A phenylalanine on a strand of the target, 7,8-dihydroneopterin aldolase from an Actinomycetes bacterium, offers its aromatic ring to a 74-residue minibinder, with a loop tyrosine and several charged side chains sharing the site. All structures and binding effects here are computed, and only experiments could confirm them.

The target sequence is: MIPPGRREGGPEEGASGEDGMGISGRISITGLRAFAYHGCTPQEKERGQNFLVDLELEYDISAAAREDRLEKAVDYDRLAASVRELVIRERYDLIETLAERIARHVLDATPASWVRVKVRKPEAPLSCEVAEVAVELTLRRHG

The starting binder is: SYEEEKRALMARVRGREDPEARSMAGQFIFDAEDELREELAGSGLSEAEQERIVEARMLERMPEIRAEVERLLQ

Predicted complex (target, then binder):
């Protein structure tokens, strides 16, 4: 079993900055909750359910730290709010699609080199007894 | 029945074009049910009896619930 804390979400070596001493910053947002109407079944579309979103992203914080400028850093409060807004505004049948949409949004809204997104349905109506259903994916910026 | 009343209420919620309002109203209904389920946790009642009680209590509260949902949908 692969232990947590490895470079699981950062599969690429940092082709890091000009001086070779980039500082990686990692942001985790866990349990972002939104009530929404995603899902394939009529019950899900009609009644809605809580979705939980976990995000993990990594970016080079050297410029933000060196310049002490907010526009060079990730504003995690604004990011969380924008992801929540996306989840309640949009509607998809598959949480795989929702997760990819969230991942693309995060890469568009931040200088992250990659983002890991997990969408959880703790209240999913399944024929079997399960605690939750979840989809997790990682999207990496090309180049 | 509670199921029919809930279905009608959720149809009204879904008809609102404001995503924030729909989310808040749906969340409110879920939270109201969940609070009752938490009150019954550890009661020793069967799951079926607990659910019947939740439904009865929600039905009793339906005028209040409907009023709050309408406020959230404004």
């Amino acid at each position: 079993m692969i232990p947590p804390g490895r470079r699981e979400g950062g599969p690429e070596e940092g082709a890091s900055g000009e001086d070779g001493m980039g500082i990686s910053g990692r942001i985790s947002i866990t349990g972002l909750r939104a009530f929404a109407y995603h899902g394939c079944t009529p019950q899900e579309k009609e009644r809605g359910q809580n979705f939980l979103v976990d995000l993990e992203l990594e970016y080079d914080i050297s410029a933000a730290a060196r310049e002490d400028r907010l526009e060079k850093a990730v504003d995690y409060d604004r990011l969380a709010a924008s992801v929540r807004e996306l989840v309640i505004r949009e509607r998809y049948d598959l949480i795989e699609t929702l997760a990819e949409r969230i991942a693309r949004h995060v890469l568009d809204a931040t200088p992250a080199s990659w983002v890991r997104v997990k969408v959880r349905k703790p209240e999913a109506p399944l024929s079997c007894e399960v605690a939750e259903v979840a989809v997790e994916l990682t999207l990496r910026r090309h180049g | 029945s509670y199921e029919e009343e809930k279905r009608a209420l959720m149809a009204r919620v879904r008809g609102r074009e404001d995503p924030e309002a729909r989310s808040m109203a749906g969340q409110f209904i879920f939270d109201a049910e969940d609070e009752l389920r938490e009150e019954l946790a550890g009661s020793g009642l069967s799951e079926a009896e607990q659910e019947r009680i939740v439904e009865a209590r929600m039905l009793e509260r339906m005028p209040e619930i409907r009023a709050e949902v309408e406020r959230l949908l404004q």

The binder's first helix brings Lys6, Met10 and Arg14 to the target's Tyr37, Glu46 and Arg47. Its second helix runs past the target's Ile88, Phe35 and Glu123. Each trial modifies the current lead, initially this starting design, and is compared with it.

What does M10L+S23K+F30L+D31N do to the starting design? It brings a large predicted loss, with no reliable pose. In the current lead, the binder's Met10 rests on the target's Tyr37 and Arg47, Ser23 hydrogen-bonds to the Phe35 backbone, Phe30 lies against Phe35 and Glu123, and Asp31 grazes Arg33. Three interface residues change together, so none can be singled out.

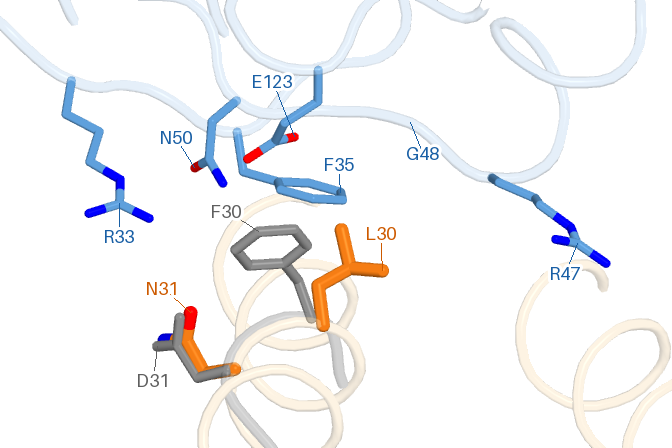
F30L and D31N, overlaid on the earlier pose near the target's Arg33, Phe35 and Glu123, with old side chains gray, new ones orange and target residues blue. The close-ups each come from a single predicted structure, whose polar contacts are dashed; the description keeps to bonds found in a majority of the models.

How does S23D fare alone? Computed binding goes down sharply, and the binder again cannot be placed with confidence. Its Ser23 fits against the target's Ile88 while bonding to the Phe35 backbone. Aspartate is larger and charged, probably a poor match for a close-fitting, partly nonpolar spot.

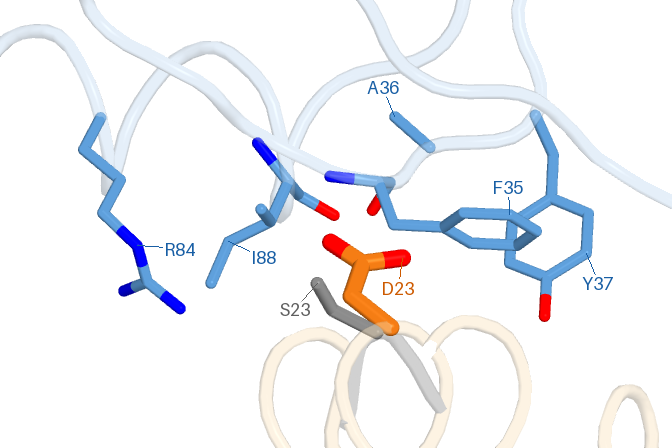
S23D, overlaid on the earlier pose beside the target's Phe35, Tyr37 and Ile88.

What follows from V13I, in the first helix? Predicted affinity is essentially unchanged. Valine and isoleucine both merely brush the target's Tyr37, so the extra carbon seems to add little. The binder's Arg14 loses its hydrogen bond to the target's Glu46 backbone, without evident net cost.

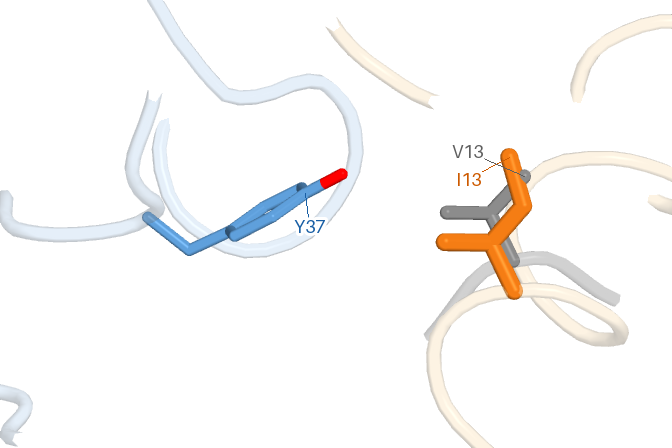
V13I next to the target's Tyr37.

And Q27V, in the second helix? The calculation strongly disfavors it. The binder's Gln27 lies on the target's Phe35 and hydrogen-bonds to Asn50, whereas the short, nonpolar valine does neither and meets Arg33. The binder's Met10 also moves from Tyr37 and Arg47 to Phe35, and its Arg22 loses a backbone hydrogen bond to Tyr37. Glutamine thus appears to help seat both helices.

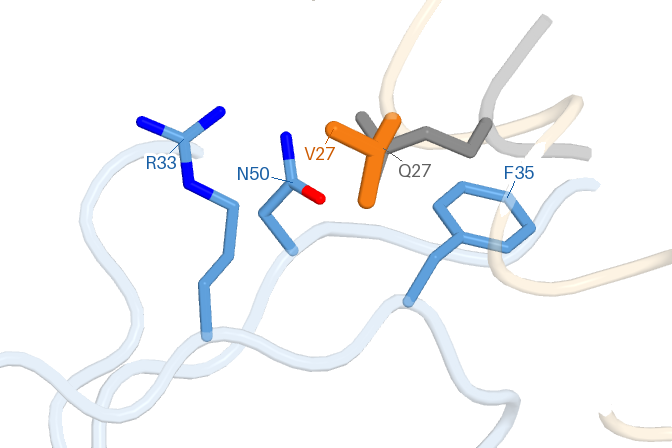
Q27V among the target's Arg33, Phe35 and Asn50.

What happens with K6I? It gives a predicted gain and becomes the current lead. The binder's Lys6 holds a positive charge near the target's positive Arg47. Isoleucine is neutral and only skims that arginine, which now forms a salt bridge with the binder's Glu33. Relief of repulsion and the new pairing are the likely reasons.

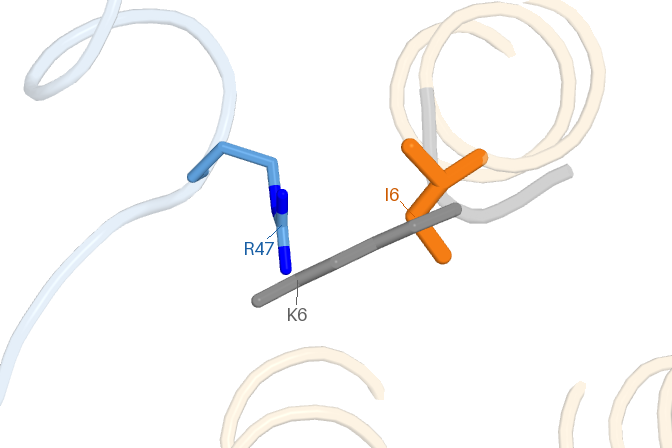
K6I beside the target's Arg47.

With Ile6 carried forward, what is the effect of F30H? Computed binding stays about level, and the replacement is not kept. Histidine preserves the ring's contacts with the target's Phe35 and Glu123 and adds a hydrogen bond to Glu123. Meanwhile the binder's Glu20 loses contact with the target's Ile88, which may offset that bond.

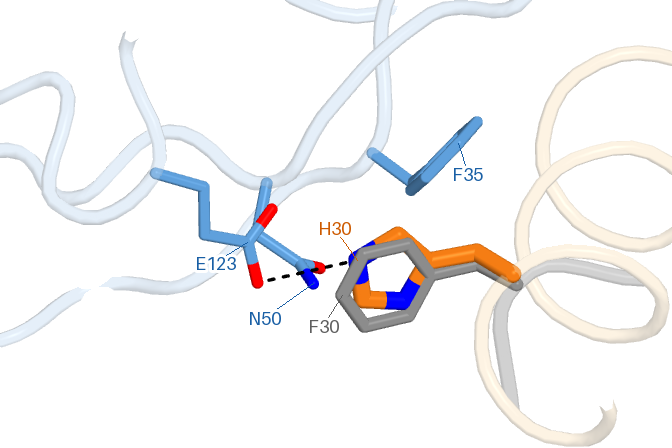
F30H with the target's Phe35, Asn50 and Glu123.

Where does E20N+G26K+Q27V+F30Y lead? Predicted affinity is far lower, and no dependable pose emerges. Asparagine cannot reproduce the salt bridge from the binder's Glu20 to the target's Arg84, lysine adds bulk where Gly26 grazes Phe35 and Tyr37, and tyrosine enlarges the ring facing Glu123. Q27V has already caused a large predicted loss alone and could suffice here.

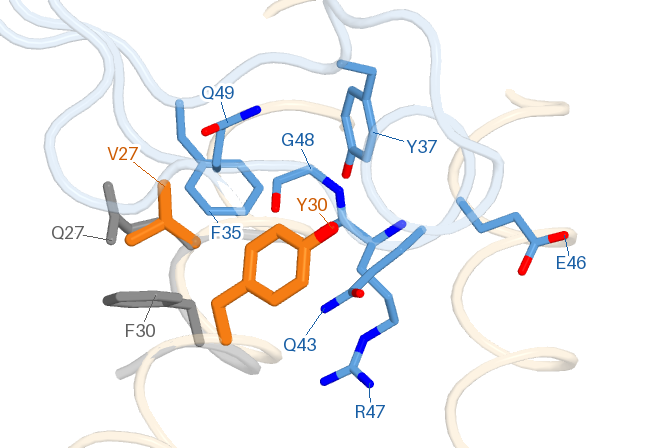
F30Y and Q27V, overlaid on the earlier pose near the target's Phe35, Tyr37 and Arg47.

What comes of R7D+P19Y+I29V+E33R? The result is a predicted loss. The binder's Tyr19 keeps proline's contacts with the target's Ile88 and Arg89 and adds a hydrogen bond to Glu85, while Val29 loses a faint contact with Arg47. The binder's Asp7 and Glu3 form salt bridges with Arg47, but Asp7 also approaches the target's negative Glu46. E33R turns a salt bridge with Arg47 into a meeting of positive charges. These repulsions may outweigh the new bonds.

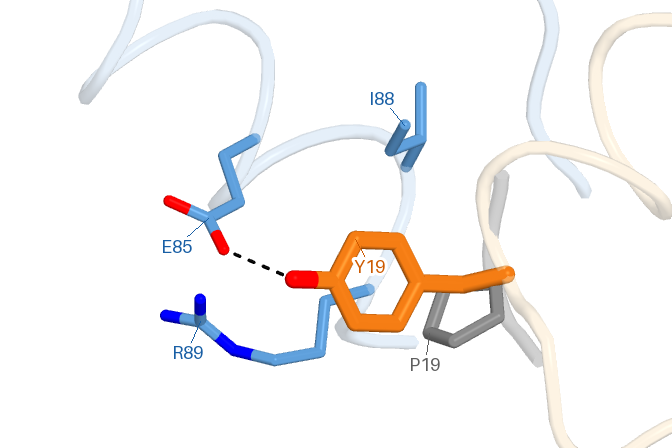
P19Y against the target's Glu85, Ile88 and Arg89.

How does the calculation treat F30A? It finds little difference, so the current lead stands. Alanine still touches the target's Phe35 but falls short of Glu123, and the binder's Met10 picks up contact with Glu46. A ring at position 30 appears dispensable.

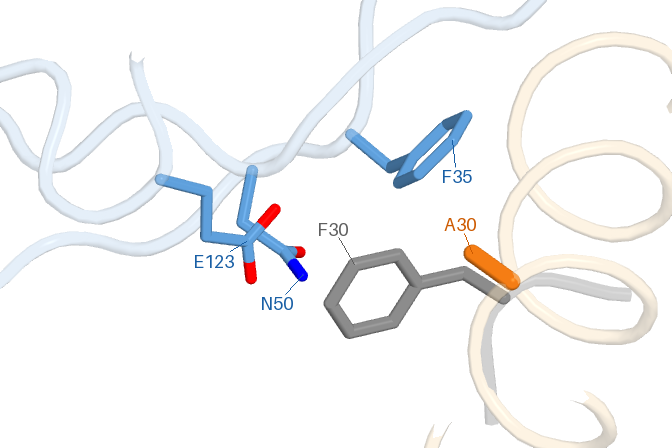
F30A near the target's Phe35, Asn50 and Glu123.

What about E20S+Q27E+I29E+F30L? Computed binding goes down. The binder's Glu29 gains a salt bridge to the target's Arg47, but Ser20 gives up the one to Arg84 and hardly reaches Ile88. The binder's Glu27 and Leu30 stay on Phe35 while losing Asn50 and Glu123, respectively, and its Asp34 comes near the like-charged Glu123. The lost polar bonds are plausible causes, though neither is isolated.

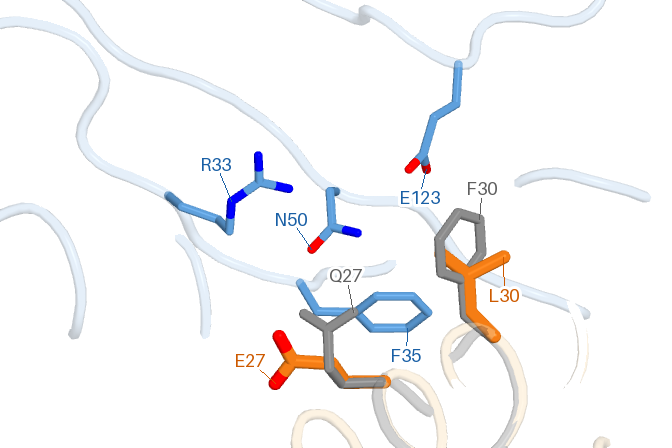
Q27E and F30L with the target's Phe35, Asn50 and Glu123.

How does Q27H compare with the current lead? Predicted affinity is lower. Histidine retains both the contact with the target's Phe35 and a hydrogen bond to Asn50. However, the binder's Met10 leaves Tyr37 and Arg47, and its Arg14 no longer lies against Glu46, although its Arg22 gains contact with Tyr37. The rigid ring may reach Asn50 only at the expense of the first helix's fit.

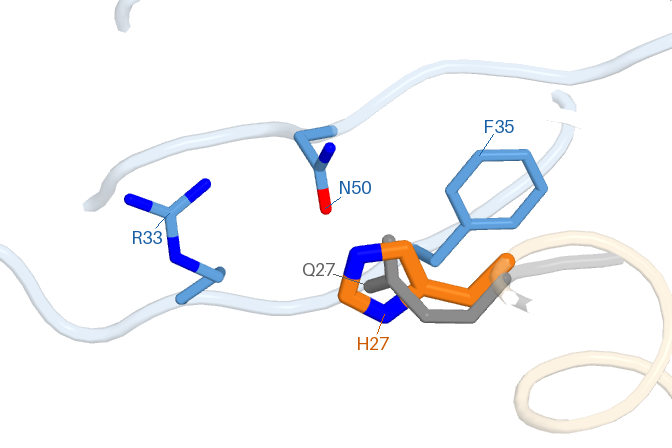
Q27H among the target's Arg33, Phe35 and Asn50.

What does A11E contribute? The calculation shows no appreciable change. Neither alanine nor glutamate at this first-helix position makes a lasting contact with the target, so the added charge presumably has nothing to act on.

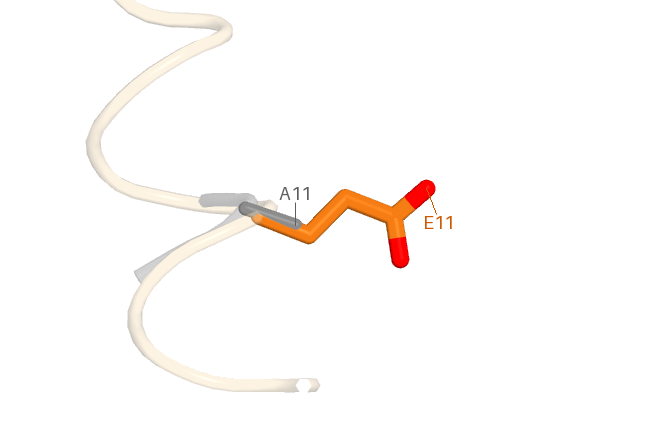
A11E, with no target residue close enough to be drawn.

What results from M10V+Q27E+F30M+E33D? There is a large predicted loss, and the binder shifts on the target. Its shorter Val10 no longer reaches the target's Tyr37 or Arg47, and its Glu27 lacks the bond to Asn50. The binder's Met30 touches Phe35 and Arg47, while its Asp33 preserves the salt bridge to Arg47. Weakened attachment of both helices may explain the shift, and a new salt bridge from the binder's Glu3 to the target's Arg91 does not make up the difference.

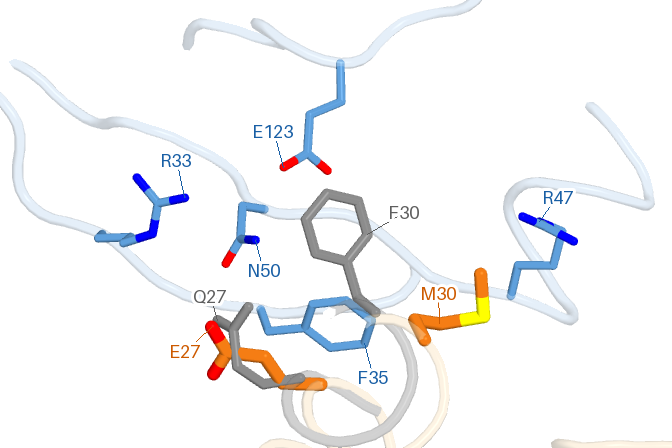
F30M and Q27E near the target's Phe35, Arg47 and Asn50.

How does Q27D perform? It is disfavored by the calculation. Aspartate remains against the target's Phe35 but makes no hydrogen bond to Asn50. It is shorter than glutamine and lacks the amide's hydrogen donor, either of which could account for the missing bond.

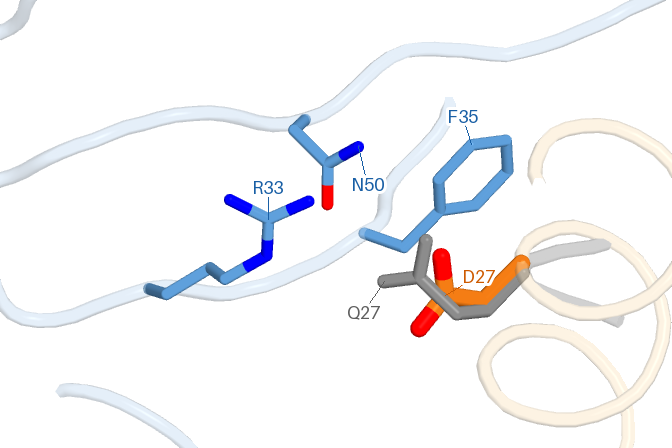
Q27D facing the target's Arg33, Phe35 and Asn50.

What is the outcome of S23W? Predicted affinity is much lower, with no trustworthy pose. Tryptophan puts a bulky double ring where the binder's serine fits between the target's Phe35 backbone and Ile88, and crowding is likely. Together with S23D, this suggests the spot needs serine's small, neutral hydroxyl.

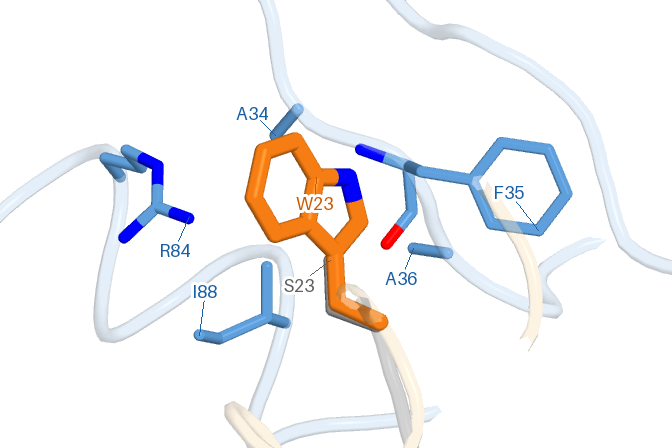
S23W, overlaid on the earlier pose beside the target's Phe35, Arg84 and Ile88.

How does Q27M come out? Computed binding goes down. Methionine has roughly glutamine's reach and still covers the target's Phe35, but it makes no hydrogen bond to Asn50. Length alone seems insufficient. Given the histidine result, position 27 apparently needs both a polar tip and a flexible chain.

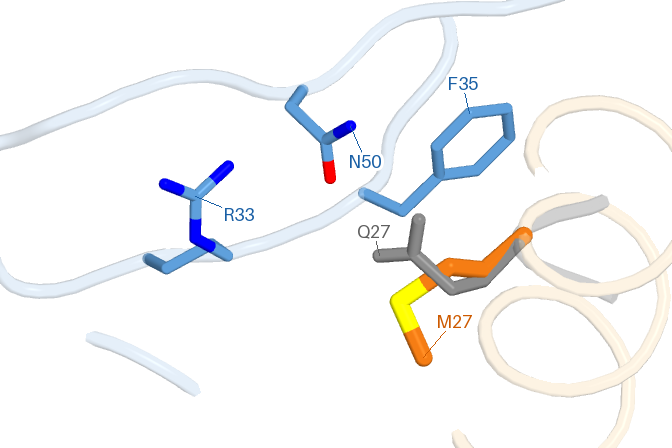
Q27M alongside the target's Arg33, Phe35 and Asn50.

What does R16N+M24A+I29V+F30H do? It is favored by the calculation and becomes the current lead. The binder's loop position 16 and helical position 24 have no lasting target contact before or after, and Val29 brushes the target's Arg47 as isoleucine does. The binder's His30 keeps its contacts with Phe35 and Glu123 and hydrogen-bonds to Glu123. Since F30H alone makes little difference, the contacts do not explain the predicted gain, which belongs to the set as a whole.

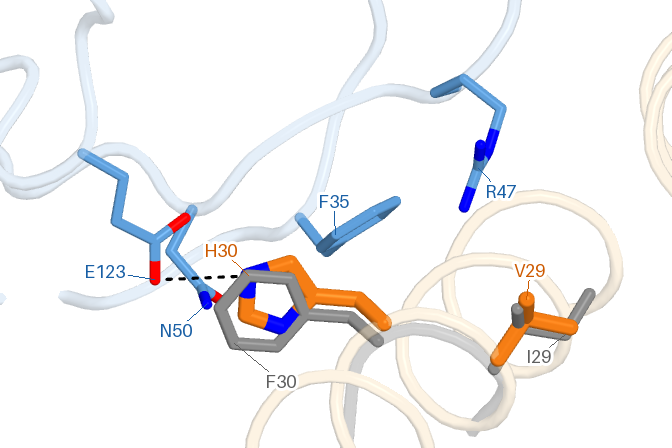
F30H and I29V with the target's Phe35, Arg47 and Glu123.

The best design overall carries K6I+R16N+M24A+I29V+F30H. Its predicted affinity is far higher than the starting design's, and its interface is modelled with confidence.

Its sequence is: SYEEEIRALMARVRGNEDPEARSAAGQFVHDAEDELREELAGSGLSEAEQERIVEARMLERMPEIRAEVERLLQ

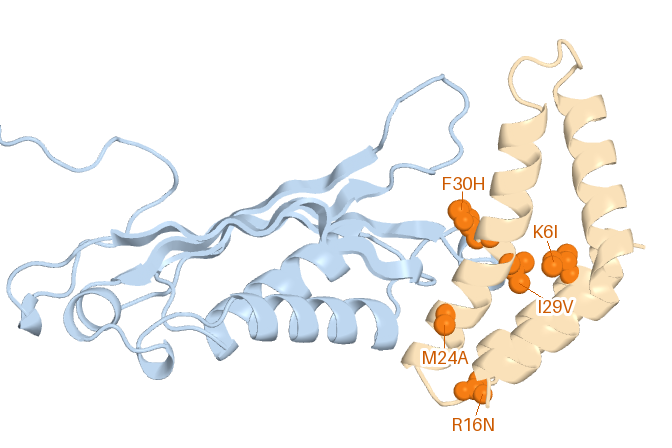
The final complex, with the target pale blue, the binder pale orange and side chains that differ from the start as orange spheres.

The predictions favor a binder that meets the target's Phe35 with a small serine at position 23, bonded to its backbone, and a glutamine at 27 that lies on the ring and reaches Asn50. Near the target's Arg47, they favor a neutral residue at binder position 6 and an acidic one at 33. The best design also keeps Met10 and Arg14 against the target's Tyr37 and Glu46 region, Arg22's backbone bonded to Tyr37, Pro19 on Ile88 and Arg89, and Glu20 paired with Arg84, though none of these is tested alone. Binder position 30 accepts phenylalanine, histidine or alanine, and 11 and 13 tolerate the replacements tried. The calculations argue against bulk or charge at 23, any of the tested substitutes for Gln27, and positive charge beside the target's Arg47.